# Designing an antibody Fv against TusB

The target is the sulfurtransferase complex subunit TusB from an Oceanospirillaceae bacterium.

Target sequence: MLHILQTHLSQADLARLLELAQEDDAIVLMDDGVYNQNQLTKPHCSIYVMQSHNEMRGLAAKQFTKPLDMAGLVQLTTNHTNSVSW

Starting Fv, numbered sequentially along each chain, VH and VL: VH: QVQLVQSGAEVKETGESLNISCKVSGNSDDAIVVSWVRQMPGNGLEWMGRINIDDSIANYRPSFQGHVTISADKSTSTAYLQWRSLKASDTAMYYCARREPIDFGPGFYAFVLGIWGQGTMVTVSS VL: EIVMTQSPLTLPVTPGAPASISCRSSQSRVDVFGNSLLDWYLQKPGQSPQLLIYLASNRASGVPDRFSGSGSGTDFTLKISRVEAEDVGVYYCMQRGRYRDFGQGTRLEIK

Co-folded model of the target and the binder:
């Protein structure tokens, strides 16, 4: 499953998301959702961050995240993968 | 070199509490995720649950939830499997296994149970 | 939870002969890239389990090329092209998902 975060979640909601996410799920941080990086501690699933959205906000990517561009986002979202927006 | 070292064999009576451990050696930039796997005598493998040692978030197979507690100590890189009150049916070999990331392409990983502890035999007599 | 059914449960094999183990899942599970979330493990006598095949068809590091995995959806197969004495043990398929669901195991024996 693909989890798309476009807003900055509360610590409680982020913890709930991490309890629901399976190891083979992916989380995509975009827009203000990139601020969720600051509350993450080496999560168990893959974390992708829209690189331009980080750069626009003056944020450095965390070591446990993978940078994503628009081509990569299209690849993730055009598969038959189920997605959930938060 | 990553290794998992489990605590020694246990012989217990029904109703006693027990805490067995799995120490993860070696540093990693990836999350340290440890699973517990039960093998009852003469039977196959049963995944019980896992814990991410870095954030202490545990997940259980529903049949084990409420019957065991999975916990961790980040400062010692140790995962624990705990019983409040042992039953004879808890007699089994218990393995811990660490998640291993396998590079499966540019920036993508497969997460497998790649590294296993030696096992802890638990014997519960009535 | 996903029910994993292995066939056969016991597999006696003459040394040097091929072997084939079937695994069927009650649900299909794939990752975000469409890879089948099915792994194979071997437990040799007196040892801890070890990873053999991941994502249906990929050999783990150090696994001889006589081992191959195939399948997709709900039907998977592990093949050994020429069985050797060291291949004795119990083979488990495992479906990755919300949990880790093992099959019952297939005991490979030399006859």
């Amino acid at each position: 499953m693909l989890h798309i975060l476009q807003t900055h979640l509360s610590q409680a909601d982020l913890a709930r998301l991490l309890e629901l996410a399976q190891e083979d799920d992916a989380i995509v941080l975009m827009d203000d959702g990139v601020y969720n990086q600051n509350q993450l501690t080496k999560p168990h699933c893959s974390i992708y961050v829209m690189q331009s959205h980080n750069e626009m906000r003056g944020l450095a990517a965390k070591q446990f995240t993978k940078p994503l561009d628009m081509a990569g986002l299209v690849q993730l979202t055009t598969n038959h993968t189920n997605s959930v927006s938060w | 070199q990553v290794q998992l070292v489990q605590s020694g064999a246990e012989v217990k009576e029904t109703g006693e509490s027990l805490n067995i451990s799995c120490k993860v050696s070696g540093n990693s930039d990836d999350a340290i995720v440890v699973s517990w796997v039960r093998q009852m005598p003469g039977n196959g493998l049963e995944w019980m649950g896992r814990i991410n040692i870095d954030d202490s978030i545990a997940n259980y197979r529903p049949s084990f939830q409420g019957h065991v507690t999975i916990s961790a100590d980040k400062s010692t890189s140790t995962a624990y499997l705990q019983w409040r009150s042992l039953k004879a049916s808890d007699t089994a070999m218990y393995y811990c296994a660490r998640r291993e990331p396998i590079d499966f392409g540019p920036g993508f990983y497969a997460f497998v149970l790649g590294i296993w502890g030696q096992g802890t035999m638990v014997t519960v007599s009535s | 939870e996903i029910v994993m059914t292995q066939s056969p449960l016991t597999l006696p094999v003459t040394p040097g002969a091929p072997a084939s183990i079937s695994c069927r899942s009650s649900q299909s599970r794939v990752d975000v890239f469409g890879n089948s979330l099915l792994d194979w493990y071997l437990q040799k006598p007196g040892q801890s389990p070890q990873l053999l095949i991941y994502l249906a068809s990929n050999r783990a590091s150090g696994v001889p090329d006589r081992f191959s995995g195939s399948g997709s959806g709900t039907d998977f197969t592990l093949k050994i092209s020429r069985v050797e004495a060291e291949d004795v043990g119990v083979y488990y398929c495992m479906q990755r998902g919300r949990y880790r669901d093992f099959g019952q195991g297939t005991r490979l024996e030399i006859k």

All structures and binding outcomes here are computed, and none has been measured.

## Step 1

What does VH D55Y + G107Q + F111Y do to binding? All three original residues only graze the target: D55 at T41, G107 at Y48 and K66, and F111 around E23 and H44.

It weakens predicted binding, so the starting design remains the parent, the design we build on. No reliable complex emerges. Every swap adds bulk, so crowding is one possible cause.

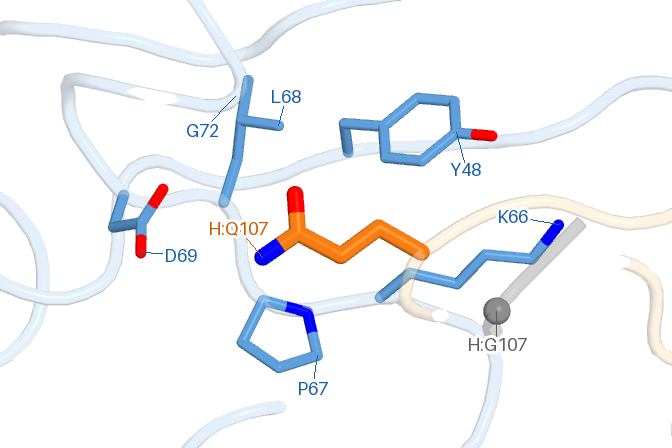
VH G107Q, with the old residue gray, the new one orange, and target residues including Y48, K66 and L68 blue. The close-ups each come from a single predicted structure, whose polar contacts are dashed; the text counts only contacts that most of the models share.

## Step 2

What happens to affinity with VH S28W + VH R99P + VL L37R? The VH S28 backbone hydrogen-bonds to target K42. VH R99 forms a salt bridge with target E23 and lies against H44, bonding to its backbone. VL L37 rests on target D24.

Predicted affinity falls sharply, and the binder cannot be placed with confidence. Proline can supply neither arginine's charge nor its hydrogen-bond donors, a plausible cause, though the other swaps may contribute.

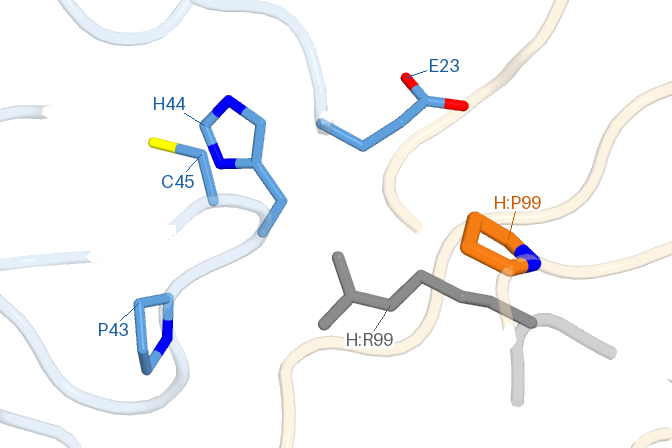
VH R99P beside target E23, P43 and H44.

## Step 3

How would binding shift with VH D30E + VL L37P + VL R100A? VH D30 brushes target K42, VL L37 contacts target D24, and VL R100 pairs with the charge of target E23.

It is predicted to weaken greatly, leaving no trustworthy structure. Alanine cannot keep the salt bridge, and proline may distort its loop.

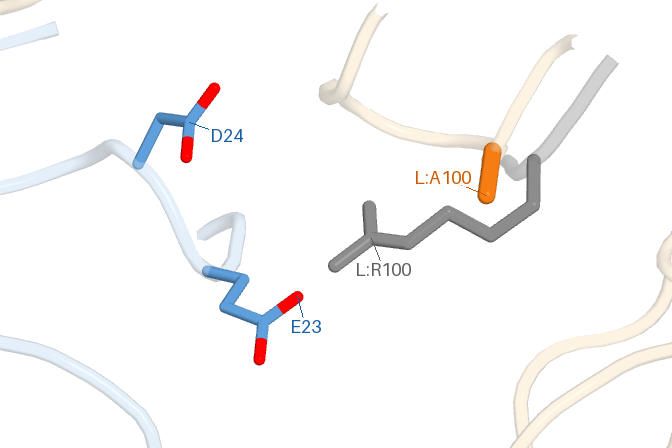
VL R100A beside target E23 and D24.

## Step 4

Does VH I57L + VH G107W + VL R29D make this a weaker binder? VH I57 lies against target L18 and E19, VH G107 skims target Y48 and K66, and VL R29 hydrogen-bonds to target Q22.

It is predicted to be stronger, in fact, and becomes the parent. VH W107 covers target L68, D69 and G72 while its backbone bonds to Y48. VH L57 keeps only the L18 contact, and VL D29 has no steady partner. The tryptophan probably helps by burying surface that glycine leaves open, though its effect is not isolated.

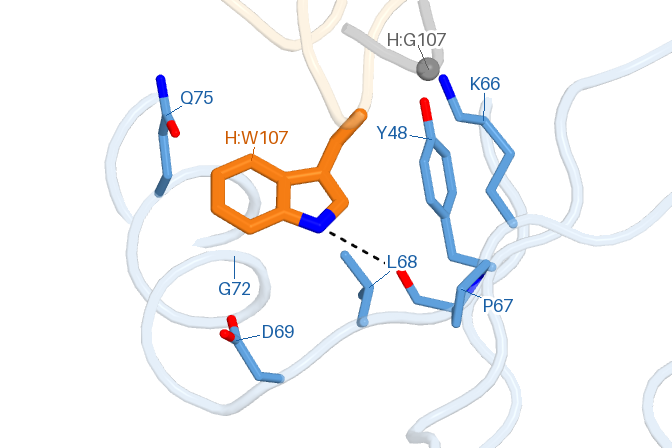
VH G107W with target Y48, L68, D69 and G72.

## Step 5

Would you keep VH L57Q + R99N + G105A or drop it? In the parent, L57 touches target L18, R99 holds target E23 and H44, and G105 just reaches target K66.

Drop it, because predicted binding suffers badly. The bound arrangement is uncertain, but asparagine is neutral and much shorter than arginine, so losing the E23 salt bridge is again a suspect.

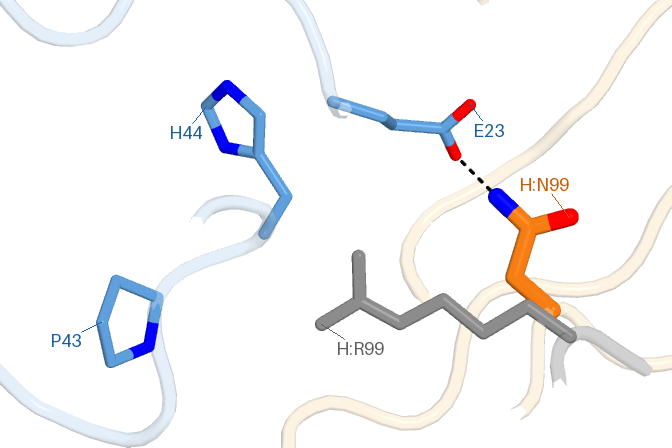
VH R99N near target E23, P43 and H44.

## Step 6

What is VH W107R + VL F33K + VL R96Y likely to do? VH W107 occupies the target patch around Y48 and G72, VL F33 leans on target Q75 and L76, and VL R96 forms a salt bridge with target D24.

It greatly diminishes modelled binding, and no dependable placement is found. Two aromatic contacts give way to positive charges that may be costly to bury, while tyrosine cannot replace the charge opposite D24.

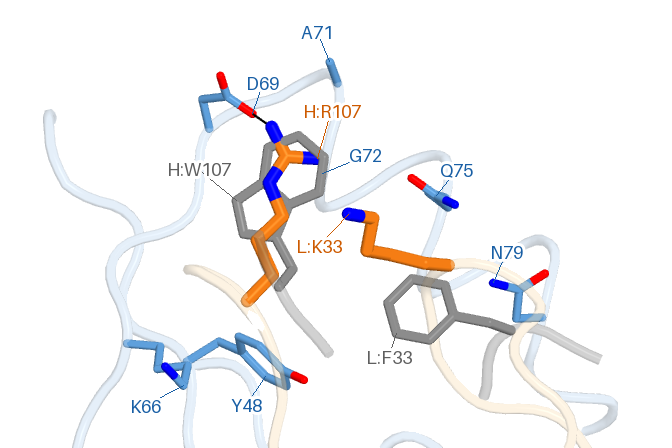
VH W107R and VL F33K with target Y48, G72, Q75 and N79.

## Step 7

What does VH D54W + D55S + P106I do to binding? D54 sits against target K42, D55 grazes target T41 and P43, and the P106 backbone bonds to target K66.

It weakens predicted binding severely. VH W54 and I106 retain the old contacts, while S55 has no steady partner. Elsewhere, VH S28 and L57 release target K42 and L18, although VL F33 gains target Y48 and N79. Removing two acidic residues near a target lysine may cost favorable electrostatics.

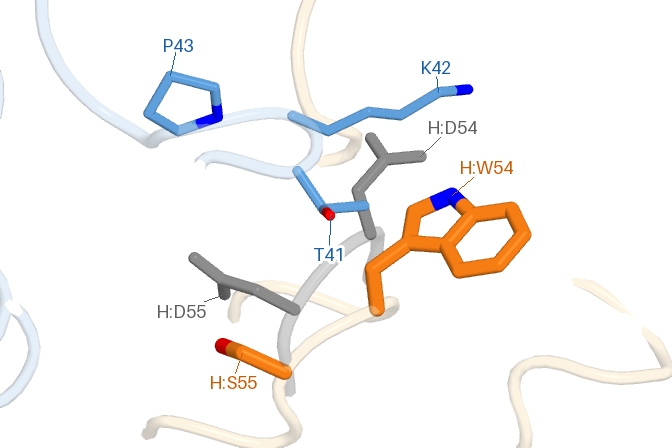
VH D54W and D55S beside target T41, K42 and P43.

## Step 8

What happens to affinity with VH S28R + N52L + Y109T? S28 bonds through its backbone to target K42, N52 bonds to that lysine's backbone, and Y109 lies along target K66.

Computed affinity drops steeply, with no credible complex to inspect. Leucine lacks asparagine's hydrogen-bonding amide, arginine may repel K42, and threonine may be too short to cover K66.

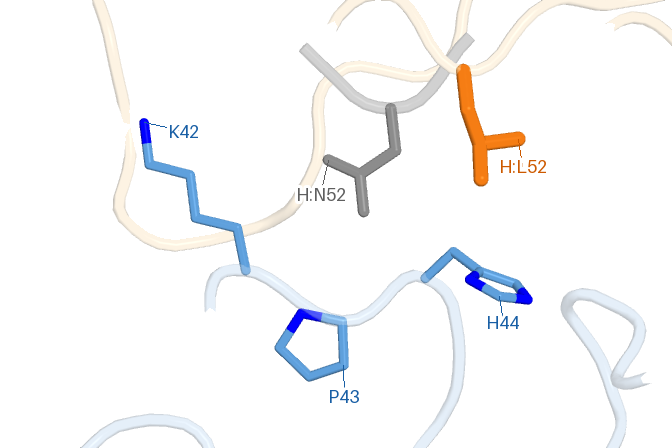
VH N52L near target K42, P43 and H44.

## Step 9

How would binding shift with VH S28L + VH R50L + VL F33R? VH S28 has its backbone bond to target K42, VH R50 presses against target E23 in a salt bridge, and VL F33 contacts target Q75 and L76.

It is expected to weaken greatly, and the geometry is unresolved. Plausibly, E23 misses a positive partner, and arginine suits the surface around L76 poorly.

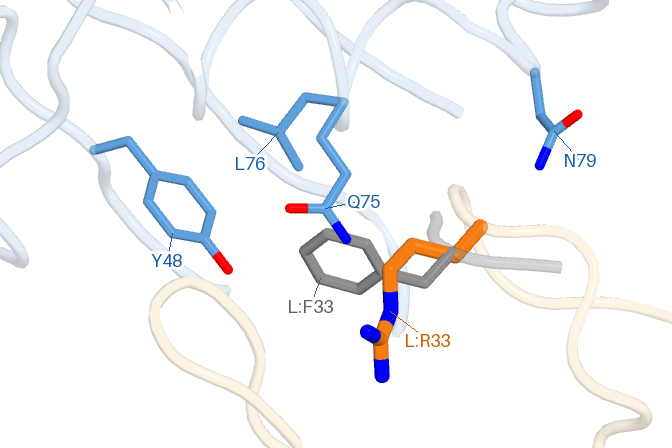
VL F33R with target Y48, Q75, L76 and N79.

## Step 10

Does VH Y109F + VL V32I + VL G97S make the binder weaker? VH Y109 rests on target K66, VL V32 nestles against target A26, L76 and H80, and VL G97 brushes target Q22 and D24.

It is predicted to be roughly equivalent, so the parent stays. VH F109 still meets K66, VL I32 shifts to target M1, D25 and A26, and VL S97 grazes Q22. These conservative swaps suggest that the tyrosine hydroxyl is dispensable.

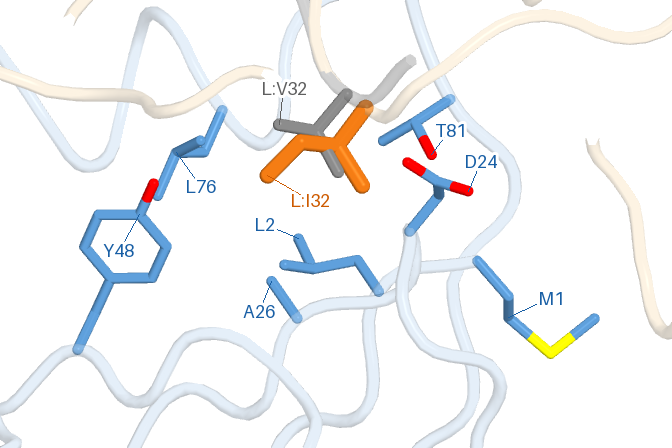
VL V32I among target M1, A26 and L76.

## Step 11

Would you keep VH S28V + VH Y109S + VL V32E or drop it? The VH S28 backbone bonds to target K42, VH Y109 covers target K66, and VL V32 meets target A26, L76 and H80.

Drop it, as modelled binding is far poorer. Without a reliable structure we can only infer that serine gives up contact with K66, and that glutamate is unwelcome on a largely nonpolar patch near target D24.

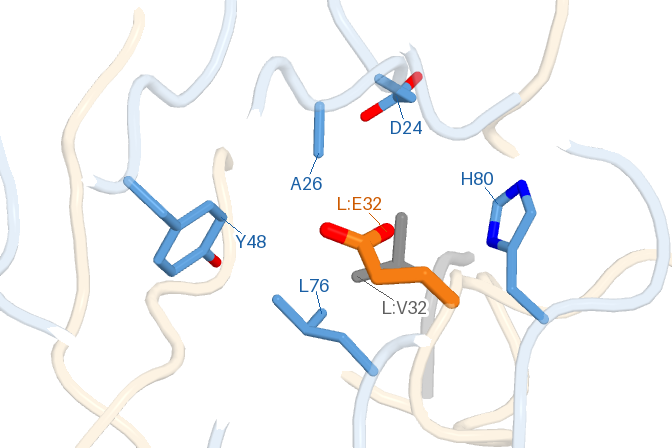
VL V32E with target D24, A26, L76 and H80.

## Step 12

What is VH L57Y + P106G + F111N likely to do? L57 contacts target L18, the P106 backbone bonds to target K66, and F111 lightly touches target E23 and S46.

It diminishes predicted binding by a wide margin. VH Y57 and G106 make no lasting contact, and N111 only skims target E23, D24 and S46. Besides the lost L18 contact, replacing rigid proline with flexible glycine may loosen CDR-H3.

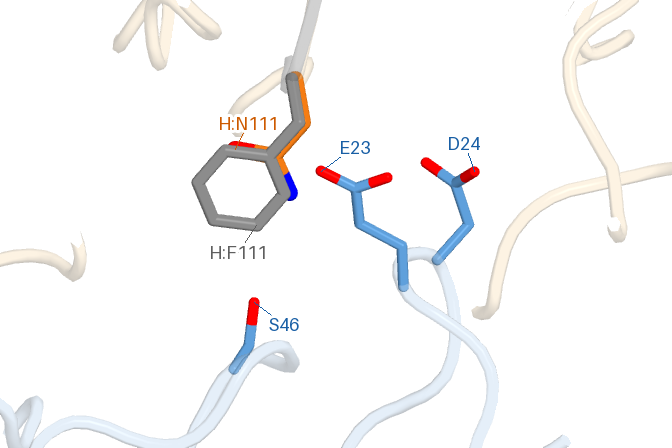
VH F111N near target E23, D24 and S46.

## Step 13

What does VH D29N + VH F108L + VL F33Q do to binding? VH D29 grazes target K42 and Q63, VH F108 brushes target Y48 and K66, and VL F33 lies on target Q75 and L76.

Predicted binding holds about steady, and the parent is retained. VH N29 hydrogen-bonds to Q63, while L108 remains peripheral. VL Q33 bonds to target N79, and VL V32 trades target H80 for T81. The new polar contacts may offset the lost aromatic packing.

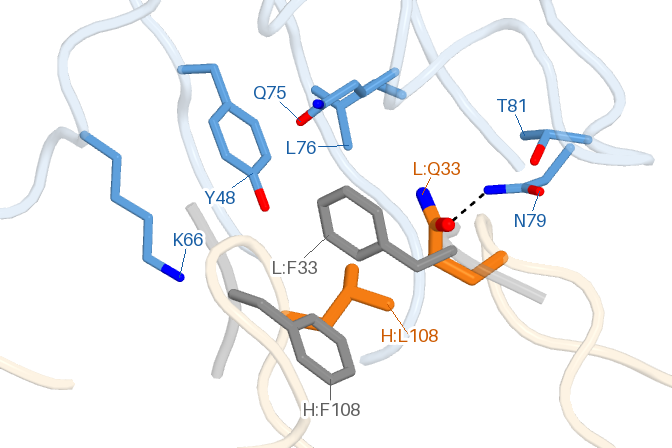
VL F33Q and VH F108L with target Y48, K66, L76 and N79.

## Step 14

What happens to affinity with VH P101V + VH Y109E + VL R100K? VH P101 has no regular target partner, VH Y109 leans on target K66, and VL R100 forms salt bridges with target E23 and D24.

Predicted affinity rises, and this becomes the parent. VH E109 keeps the K66 contact, adds a salt bridge to it and hydrogen-bonds to target S46. VL K100 holds E23 alone, and VH V101 stays unengaged. VH R50 gains packing against target H44, and VH F111 against target E23 and C45. Pairing the charge of K66 is a likely contributor, though three swaps share the result.

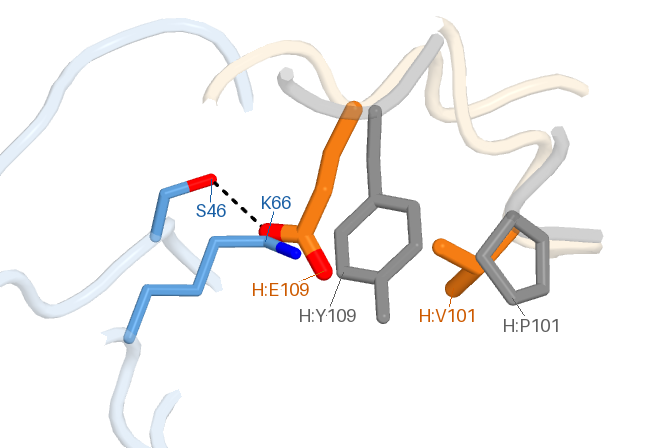
VH Y109E and P101V with target S46 and K66.

## Step 15

How would binding shift with VH V33I + A58T + W107M? V33 just reaches target E23 and H44, and A58 has no steady contact. W107 covers target L68, G72 and Q75, with hydrogen bonds to Y48 and Q75.

It is predicted to strengthen, and the swaps are kept. VH I33 now sits against H44, T58 remains unengaged, and M107 preserves the G72 contact and the backbone bond to Y48. VL D31, V32 and R98 gain hydrogen bonds to target T81, N79 and E19, respectively, while some packing on target E19, C45 and H80 is lost. A closer fit at H44 and a slimmer residue at VH 107 may let the Fv settle better.

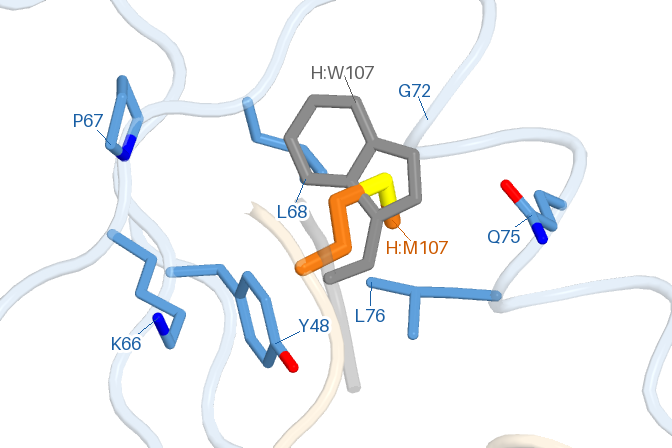
VH W107M with target Y48, L68, G72 and Q75.

## The resulting design

The step 15 design is the best overall, with far better predicted binding than the start and a confidently modelled interface. It carries VH V33I + I57L + A58T + P101V + G107M + Y109E and VL R29D + R100K.

Final sequence: VH: QVQLVQSGAEVKETGESLNISCKVSGNSDDAIIVSWVRQMPGNGLEWMGRINIDDSLTNYRPSFQGHVTISADKSTSTAYLQWRSLKASDTAMYYCARREVIDFGPMFEAFVLGIWGQGTMVTVSS VL: EIVMTQSPLTLPVTPGAPASISCRSSQSDVDVFGNSLLDWYLQKPGQSPQLLIYLASNRASGVPDRFSGSGSGTDFTLKISRVEAEDVGVYYCMQRGRYKDFGQGTRLEIK

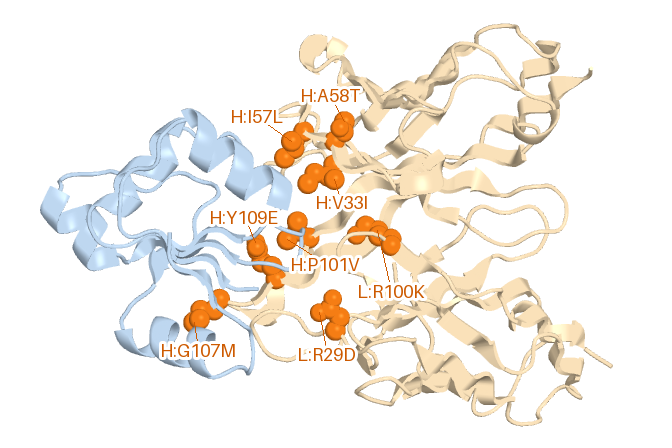
The whole final complex, with the target pale blue, the binder pale orange and side chains that differ from the start as orange spheres.

## What this target wants

Because the swaps come in groups, preferences at single positions are inferences. The predictions favor positive side chains facing target E23 and D24: arginine at VH 50, VH 99 and VL 96, and lysine or arginine at VL 100. They also favor glutamate at VH 109 opposite target K66, and keeping VH N52 and D54 beside target K42.

Around these polar contacts, they favor nonpolar packing: methionine or tryptophan at VH 107 near target G72, isoleucine at VH 33 on target H44, leucine or isoleucine at VH 57 on target L18, and valine or isoleucine at VL 32 on target A26. VL 33 appears to accept phenylalanine or neutral glutamine.

The predictions argue against stripping charge from the cluster around E23 and D24, adding positive charge at VH 107 or VL 33, placing an acid at VL 32, or shrinking VH 109 to serine or threonine. Every variant that replaces VH S28, VH P106 or VL L37 also fares poorly, so the predictions favor leaving those in place.